User: Which surface of the target, a lysozyme from Pseudomonadota, does this minibinder cover?
Target: MLKNVIQTAIEPALALLPARMKSKKAVVMMLAIGLQESRFIHRRQIKGPARGLWQFESGGGVRGVLNFHTTAHLAKNIALERIGTADRAAIYNALEHDDVLAAVFARLLLWTDPRSLPVLGDVQAAWDLYLRTWRPGKPHRHTWDALYQQALKAVADYE
Starting binder: QLTAEEQDRAFLRRMIESILERARATDDPAERRRILEEGRDIVKNKYADDAALREWALRILAEQ

A model of the two together, with the target as the first chain:
């Protein structure tokens, strides 16, 4: 499952982004957050607005990425190439089914935090970054450690 | 096509330009300081591995 997410979504997304944004640290964060948010199974929140494998909301993470001054142009240009528009509502709807675009937005949302990405293995710093960027309504800290270890293993095993 | 180094420098230049533009657009001195402090932190953290680019960017931000 996680190898497939890396091959079909995360790697293609990072290939569309500046080289500075590509690292094992970024892949670990993207895997851990996706596991926490959707298990990489659920693309639509039941009776709620979150969409895609990273559970974006239009007025939340999508708006946050599109309004981050230093990278907004990057998000808009990639959306234009992939779905023909940079309209926020259209992007939000596309994130449910375009896993590459969803991964692009996940990486760009992580970039909006000014800190360095957590060192591999620092589960608490990874949790703190997740909280600052996704701002989950119910954080569910008790699931994080196991999911973070699965993400670490998947990256370590990925060749 | 641009080399990885050229792309990285161009990306950093755009980031600095955006930070300075935000800082100049703000009427509140405290908010301007906050924007510039955040900009310096971003450069220090995201370019920790490239001293030449980091110091170049920090020097430009300090001139404001």
């Amino acid at each position: 499952m996680l190898k497939n997410v890396i091959q079909t979504a995360i790697e293609p997304a990072l290939a569309l982004l500046p080289a500075r944004m590509k690292s094992k640290k970024a892949v670990v964060m993207m895997l851990a957050i996706g596991l926490q948010e959707s298990r990489f199974i659920h693309r639509r929140q039941i009776k709620g607005p979150a969409r895609g494998l990273w559970q974006f909301e239009s007025g939340g993470g999508v708006r946050g990425v599109l309004n981050f001054h230093t990278t907004a142009h990057l998000a808009k240009n990639i959306a234009l190439e992939r779905i023909g528009t940079a309209d926020r509502a259209a992007i939000y709807n596309a994130l449910e089914h375009d896993d590459v675009l969803a991964a692009v937005f996940a990486r760009l949302l992580l970039w909006t935090d000014p800190r360095s990405l957590p060192v591999l293995g620092d589960v608490q710093a990874a949790w703190d970054l997740y909280l600052r960027t996704w701002r989950p309504g119910k954080p569910h800290r008790h699931t994080w450690d196991a999911l973070y270890q699965q993400a670490l293993k998947a990256v370590a095993d990925y060749e | 096509q641009l080399t990885a180094e050229e792309q990285d420098r161009a990306f950093l230049r755009r980031m600095i330009e955006s930070i300075l533009e935000r800082a100049r657009a703000t009427d509140d001195p405290a908010e301007r300081r906050r924007i510039l402090e955040e900009g310096r932190d971003i450069v220090k953290n995201k370019y920790a591995d490239d001293a030449a680019l980091r110091e170049w960017a920090l020097r430009i931000l300090a001139e404001q």

Expert: It covers a patch of helices and loops. The binder's first helix lies against target P18, R20, M21, H69 to T71, L74 and W111, while its second follows the target loop from D113 to S116. Every structure and outcome here is a computed prediction, not a lab result.

User: Should D8N be avoided?

Expert: Yes, predicted binding drops. Binder D8, in the first helix, forms a salt bridge with target R20. Asparagine still touches R20 but lacks the charge, which probably explains the loss. D8 stays.

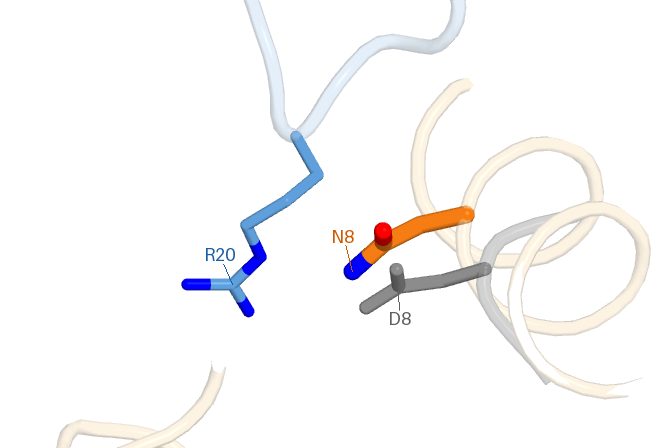
D8N beside target R20, with the old side chain gray, the new one orange and target residues blue. These views use one predicted model apiece and draw its polar contacts as dashes; a bond that most other predictions lack is treated as absent in the text.

User: Does I42M give the target a stronger partner than the running best?

Expert: Yes, a stronger one in the model. In the second helix, binder I42 meets only target P114, whereas methionine also reaches F68 and W111. Its longer, flexible chain seems to suit this hydrophobic patch. Binder S18 and K46 also gain hydrogen bonds to the target backbone. I42M enters the running best.

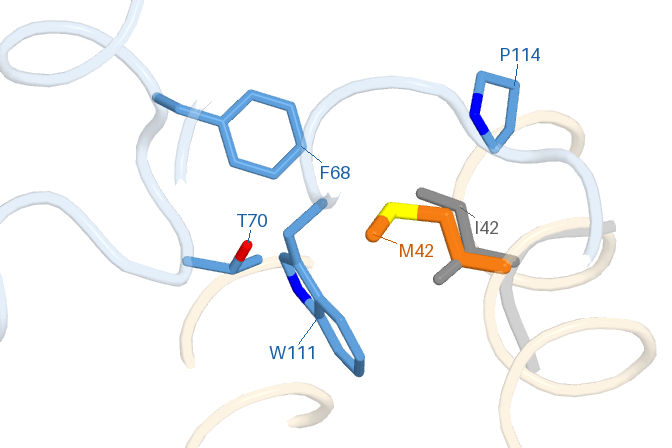
I42M with target F68, T70, W111 and P114.

User: Would dropping the design with R13L, S18A and D50I mean missing a better binder?

Expert: No, predicted binding declines. Alanine at binder 18 still rests on target H69 and T70 but loses serine's hydrogen bonds to their backbone. Position 13 has no steady contact, and 50 only grazes target R20. No single edit can be blamed, and none is kept.

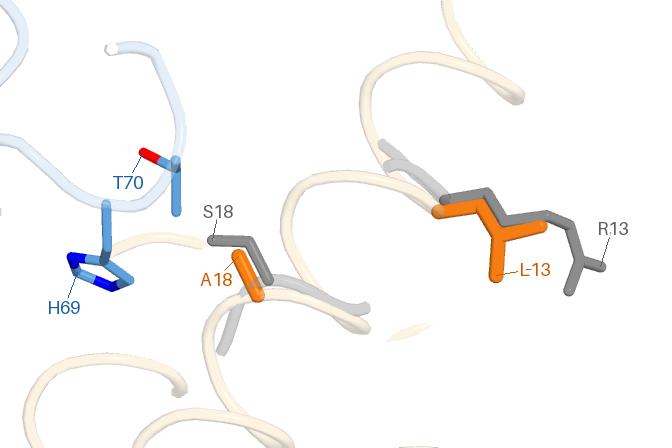
S18A and R13L, with target H69 and T70.

User: Is the effect of D41E on affinity positive, negative or null?

Expert: About null, as predicted. Binder D41, in the second helix, just brushes target P114. The longer glutamate settles against it to no evident benefit, so D41 stays.

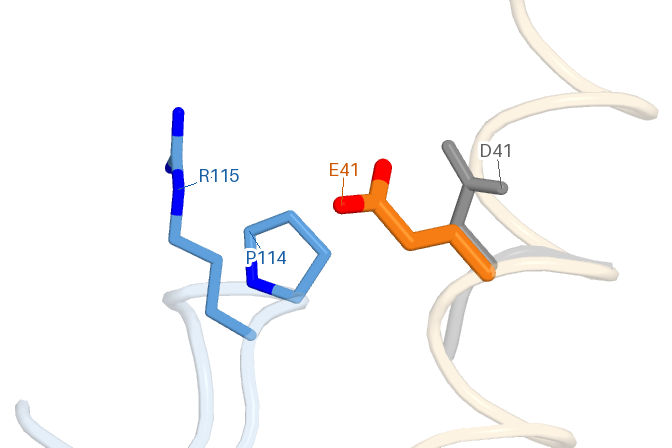
D41E with target P114 and R115.

User: Is the binder worse than the running best after E21S, M42W and N45Y?

Expert: Yes, it is predicted to bind far worse. Tryptophan at 42 adds contact with target T112, but tyrosine at 45 loses asparagine's hydrogen bond to the target's P114 backbone. Serine at 21 gives up a faint touch on target H69. Two bulky rings may crowd the loop, though their effects aren't separated. All are discarded.

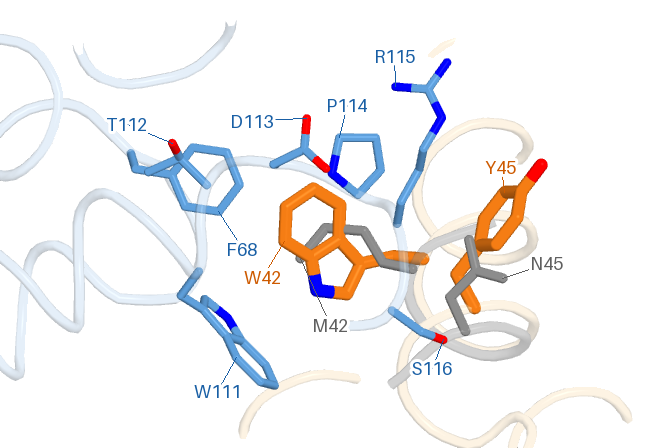
M42W and N45Y with target F68 and W111 through S116.

User: Should D50I on its own be avoided?

Expert: Yes, modelled binding falls. Either residue at this binder loop position only skims target R20, so the contacts don't explain it. Losing a negative charge near arginine might matter. D50 stays, and this edit may account for the earlier decline alongside R13L and S18A.

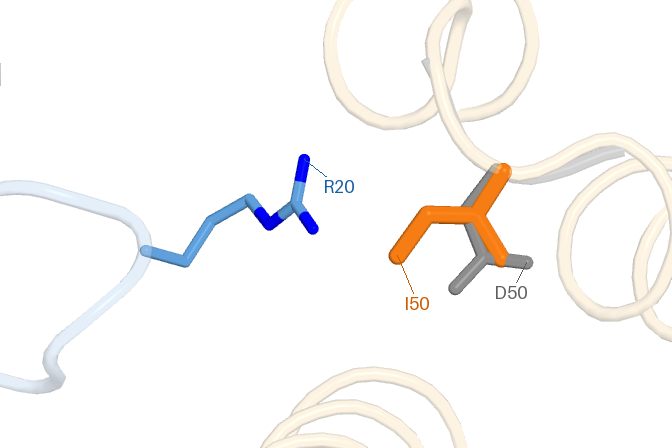
D50I with target R20.

User: Could E21R make a stronger partner for the target?

Expert: No, the prediction is an equivalent one. Binder E21, in the first helix, hardly meets target H69, and arginine finds no steady contact. The running best is unchanged.

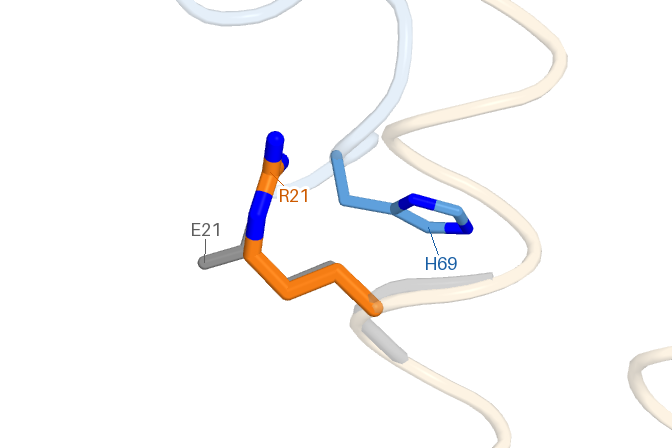
E21R with target H69.

User: I'm tempted to drop E21Q. Would I miss a better binder?

Expert: No, expected binding is about the same. Glutamine also loses the faint contact with target H69. Negative, positive and neutral side chains fare alike, suggesting that this position contributes little. E21 stays.

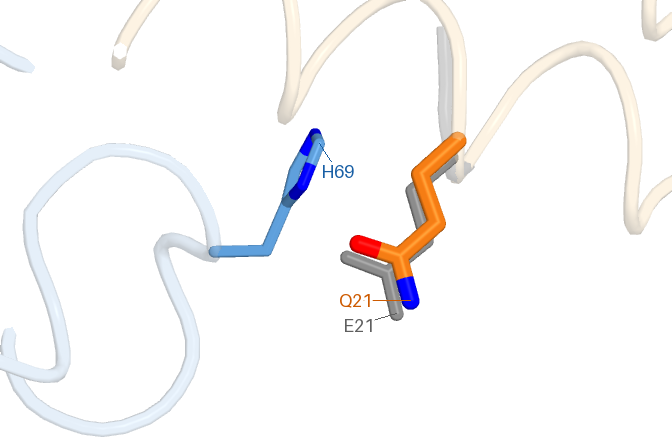
E21Q with target H69.

User: Is M15L positive, negative or null for affinity?

Expert: Negative in the prediction. Both side chains lie against target T70 from the first helix. Elsewhere, binder R22 gains a hydrogen bond to target H69, while binder N45 loses packing on target S116. These shifts offer no clear explanation, though branched leucine may fit less easily. M15 stays.

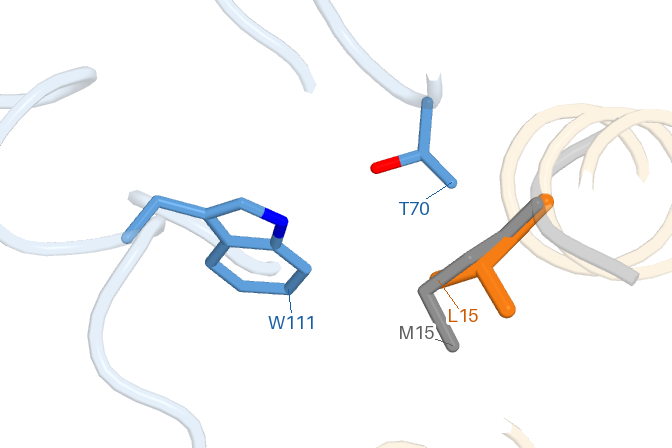
M15L with target T70 and W111.

User: Do F11L, E21N and D49S leave a worse binder than the running best?

Expert: Yes, computed binding is worse. Leucine at 11 keeps phenylalanine's contacts with target P18, M21 and W111, but serine at 49, in the binder's loop, loses the salt bridge to target R20. Asparagine at 21 has no steady contact, and binder M15 and S18 stop packing on target T70. The lost bridge is a plausible but unisolated cause. None is kept.

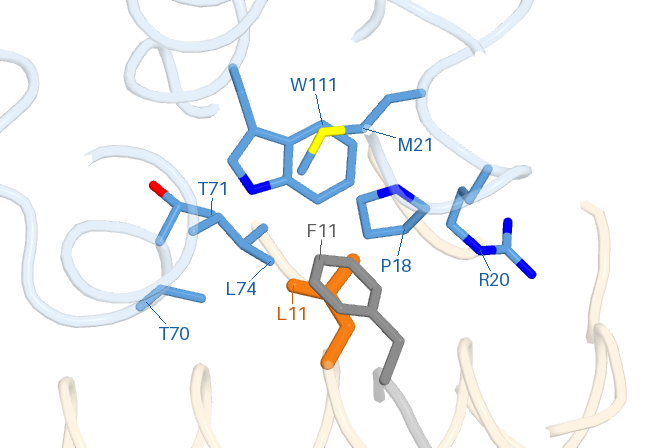
F11L with target P18, R20, M21, T70, T71, L74 and W111.

User: Should the combination of F11Y, R14F and N45A be avoided?

Expert: Yes, predicted binding drops sharply. Tyrosine at 11 adds hydrogen bonds to target W111 and the T70 backbone. However, phenylalanine at 14 loses arginine's hydrogen bond to target H73, and alanine at 45 loses the one to the target's P114 backbone. New bonds evidently don't guarantee a gain, and the edits are all set aside.

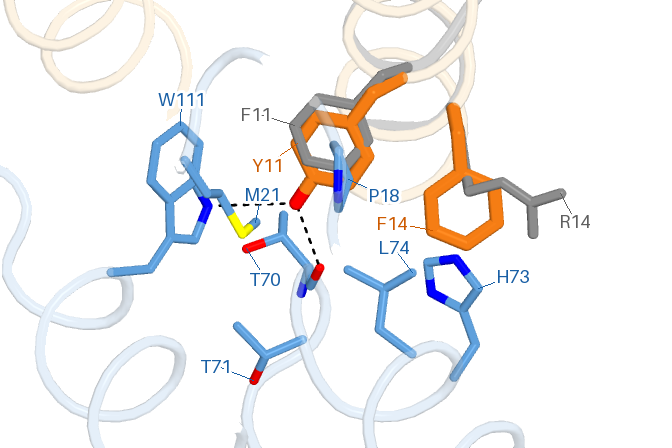
F11Y and R14F with target P18, M21, T70, T71, H73, L74 and W111.

User: Do M42I, N45F and K46S give the target a stronger partner?

Expert: No, a far weaker one is predicted, with no reliable placement on the target. The edits remove methionine's reach to target F68 and W111, and the side chains of N45 and K46, which hydrogen-bond to the target backbone between W111 and R115. That may undo the second helix's grip. None carries forward.

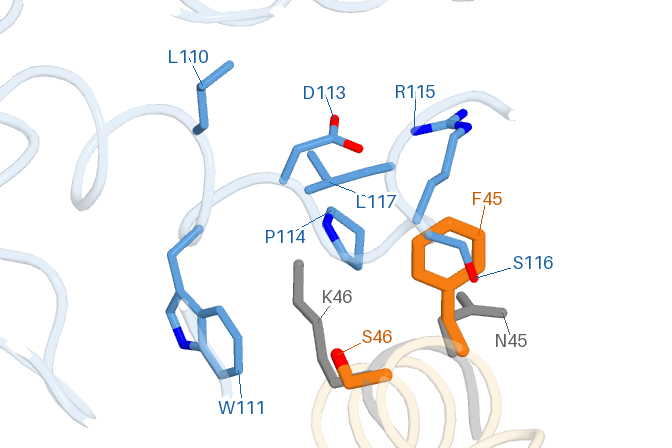
K46S and N45F laid onto the earlier design's pose, with target L110, W111 and D113 through L117.

User: If I drop the design with S18A, Y47W and R54K, do I miss a better binder?

Expert: Yes, keep it; it is predicted to bind better. Tryptophan at 47, in the second helix, retains tyrosine's contact with target R20 and adds W111. Alanine at 18 loses its hydrogen bonds but stays against target T70, and position 54, in the third helix, has no steady contact. The broader aromatic ring is a plausible contributor, though it isn't tested alone. All three join the running best.

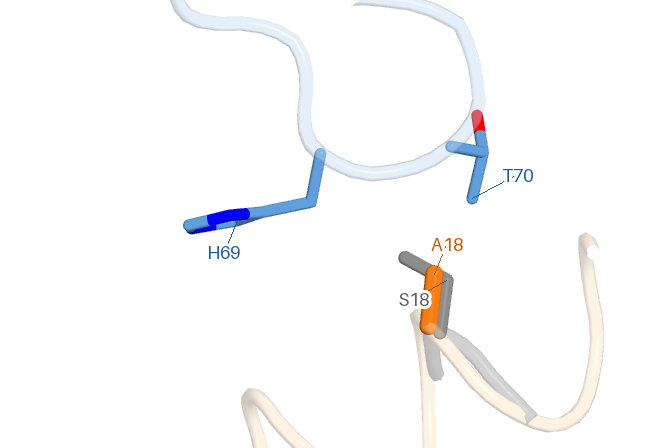
S18A with target H69 and T70.

User: Is M42W alone positive, negative or null for affinity?

Expert: Negative, by the model. Tryptophan keeps methionine's contacts and adds target T112 and D113, but binder K46 loses its hydrogen bond to the target's W111 backbone, and binder N45 its packing on target S116. The rigid ring may disturb its neighbors. M42 stays.

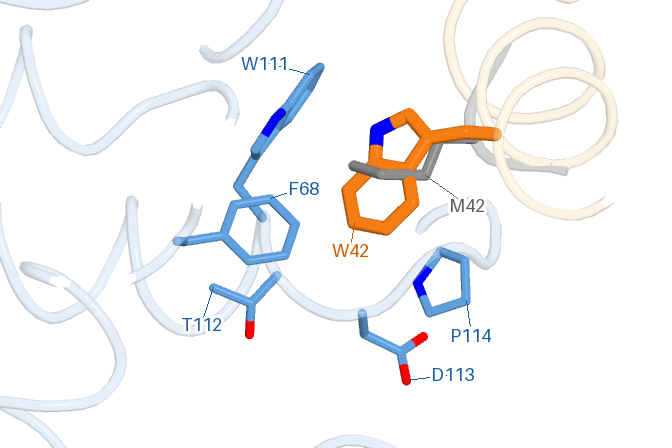
M42W with target F68 and W111 through P114.

User: Is the binder worse than the running best after D8L?

Expert: Yes, far worse in the prediction. Leucine loses the salt bridge and scarcely reaches target R20, and binder F11 loses contact with R20 too. Together with D8N, this suggests that the negative charge matters. D8 stays.

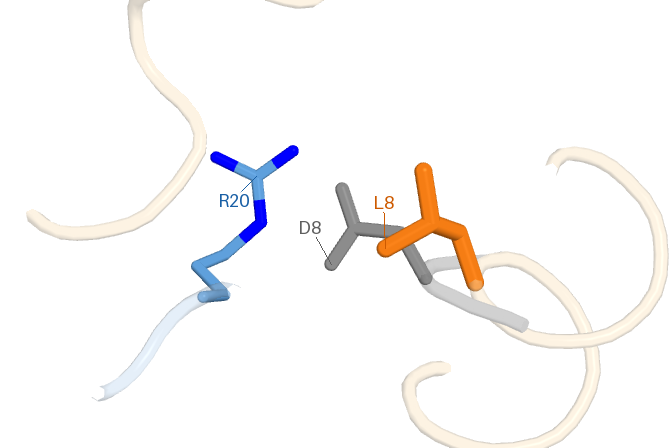
D8L with target R20.

User: Should F11E, N45W and K46E together be avoided?

Expert: Yes, modelled binding falls steeply, and no dependable bound structure emerges. Glutamate at 11 would put a charge against hydrophobic target P18, M21 and W111. Glutamate at 46 cannot donate lysine's hydrogen bonds, and tryptophan replaces the bonding amide at 45. Any of these could contribute, and none is kept.

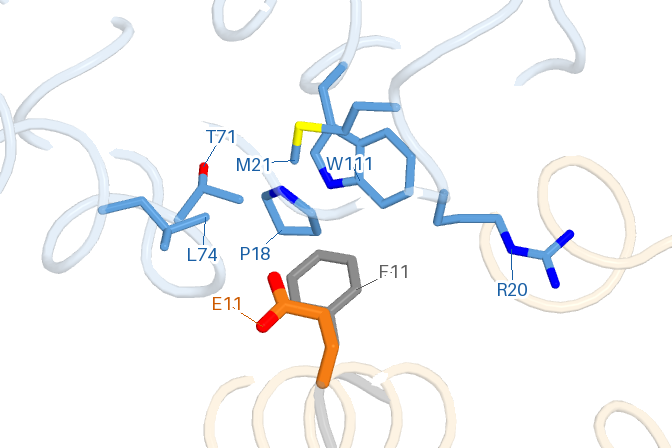
F11E laid onto the earlier design's pose, with target P18, R20, M21, T71, L74 and W111.

User: Do F11H, K46R and D50L make a stronger partner than the running best?

Expert: No, a much weaker one is expected, and its position on the target is uncertain. Histidine is more polar than F11, arginine's broad tip may not fit the target loop as K46 does, and leucine removes the charge near target R20. The blame can't be divided, and the running best stands.

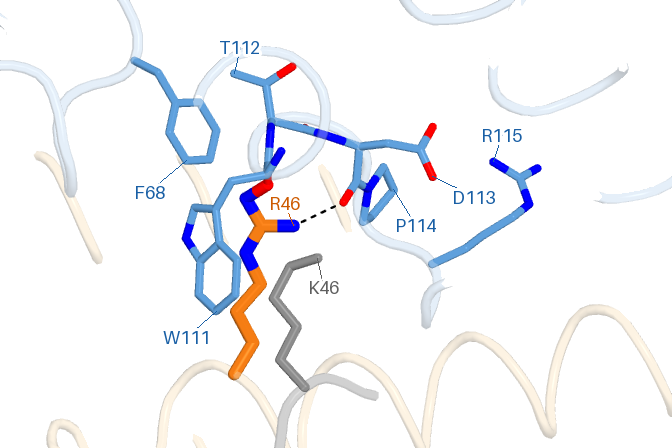
K46R with target F68 and W111 through R115.

User: Which design is best overall?

Expert: The one carrying S18A, I42M, Y47W and R54K. It is predicted to bind far better than the start, with a confidently modelled interface.
Final binder: QLTAEEQDRAFLRRMIEAILERARATDDPAERRRILEEGRDMVKNKWADDAALKEWALRILAEQ

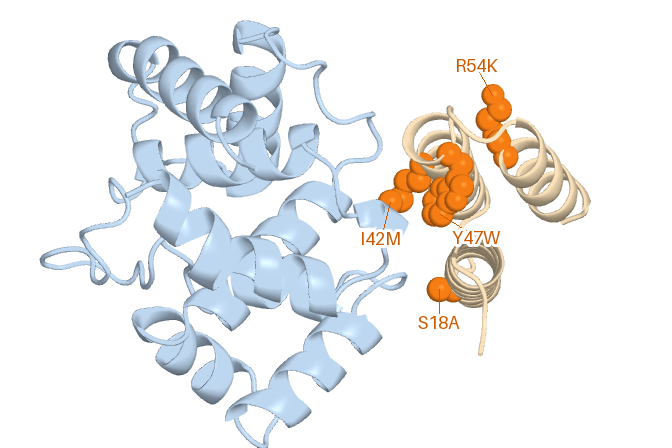
The final complex, with the target pale blue, the binder pale orange and side chains that differ from the start as orange spheres.

User: What does this target want from a binder?

Expert: The predictions favor acidic residues around target R20, most clearly binder D8, along with D49 and nearby D50. They favor methionine at 42 against target F68, W111 and P114, and at 15 against target T70. The best design also places F11 on target P18, M21 and W111, sets W47 against target R20 and W111, and uses N45 and K46 to hydrogen-bond to the target's loop backbone, though the evidence for these comes from combined edits.

The predictions disfavor removing those acidic charges, branched or bulky replacements for M42, and leucine at 15. Every design that alters F11, N45 or K46 also fares worse. Position 21 appears tolerant, as does glutamate at 41, and extra contacts alone don't ensure better predicted binding.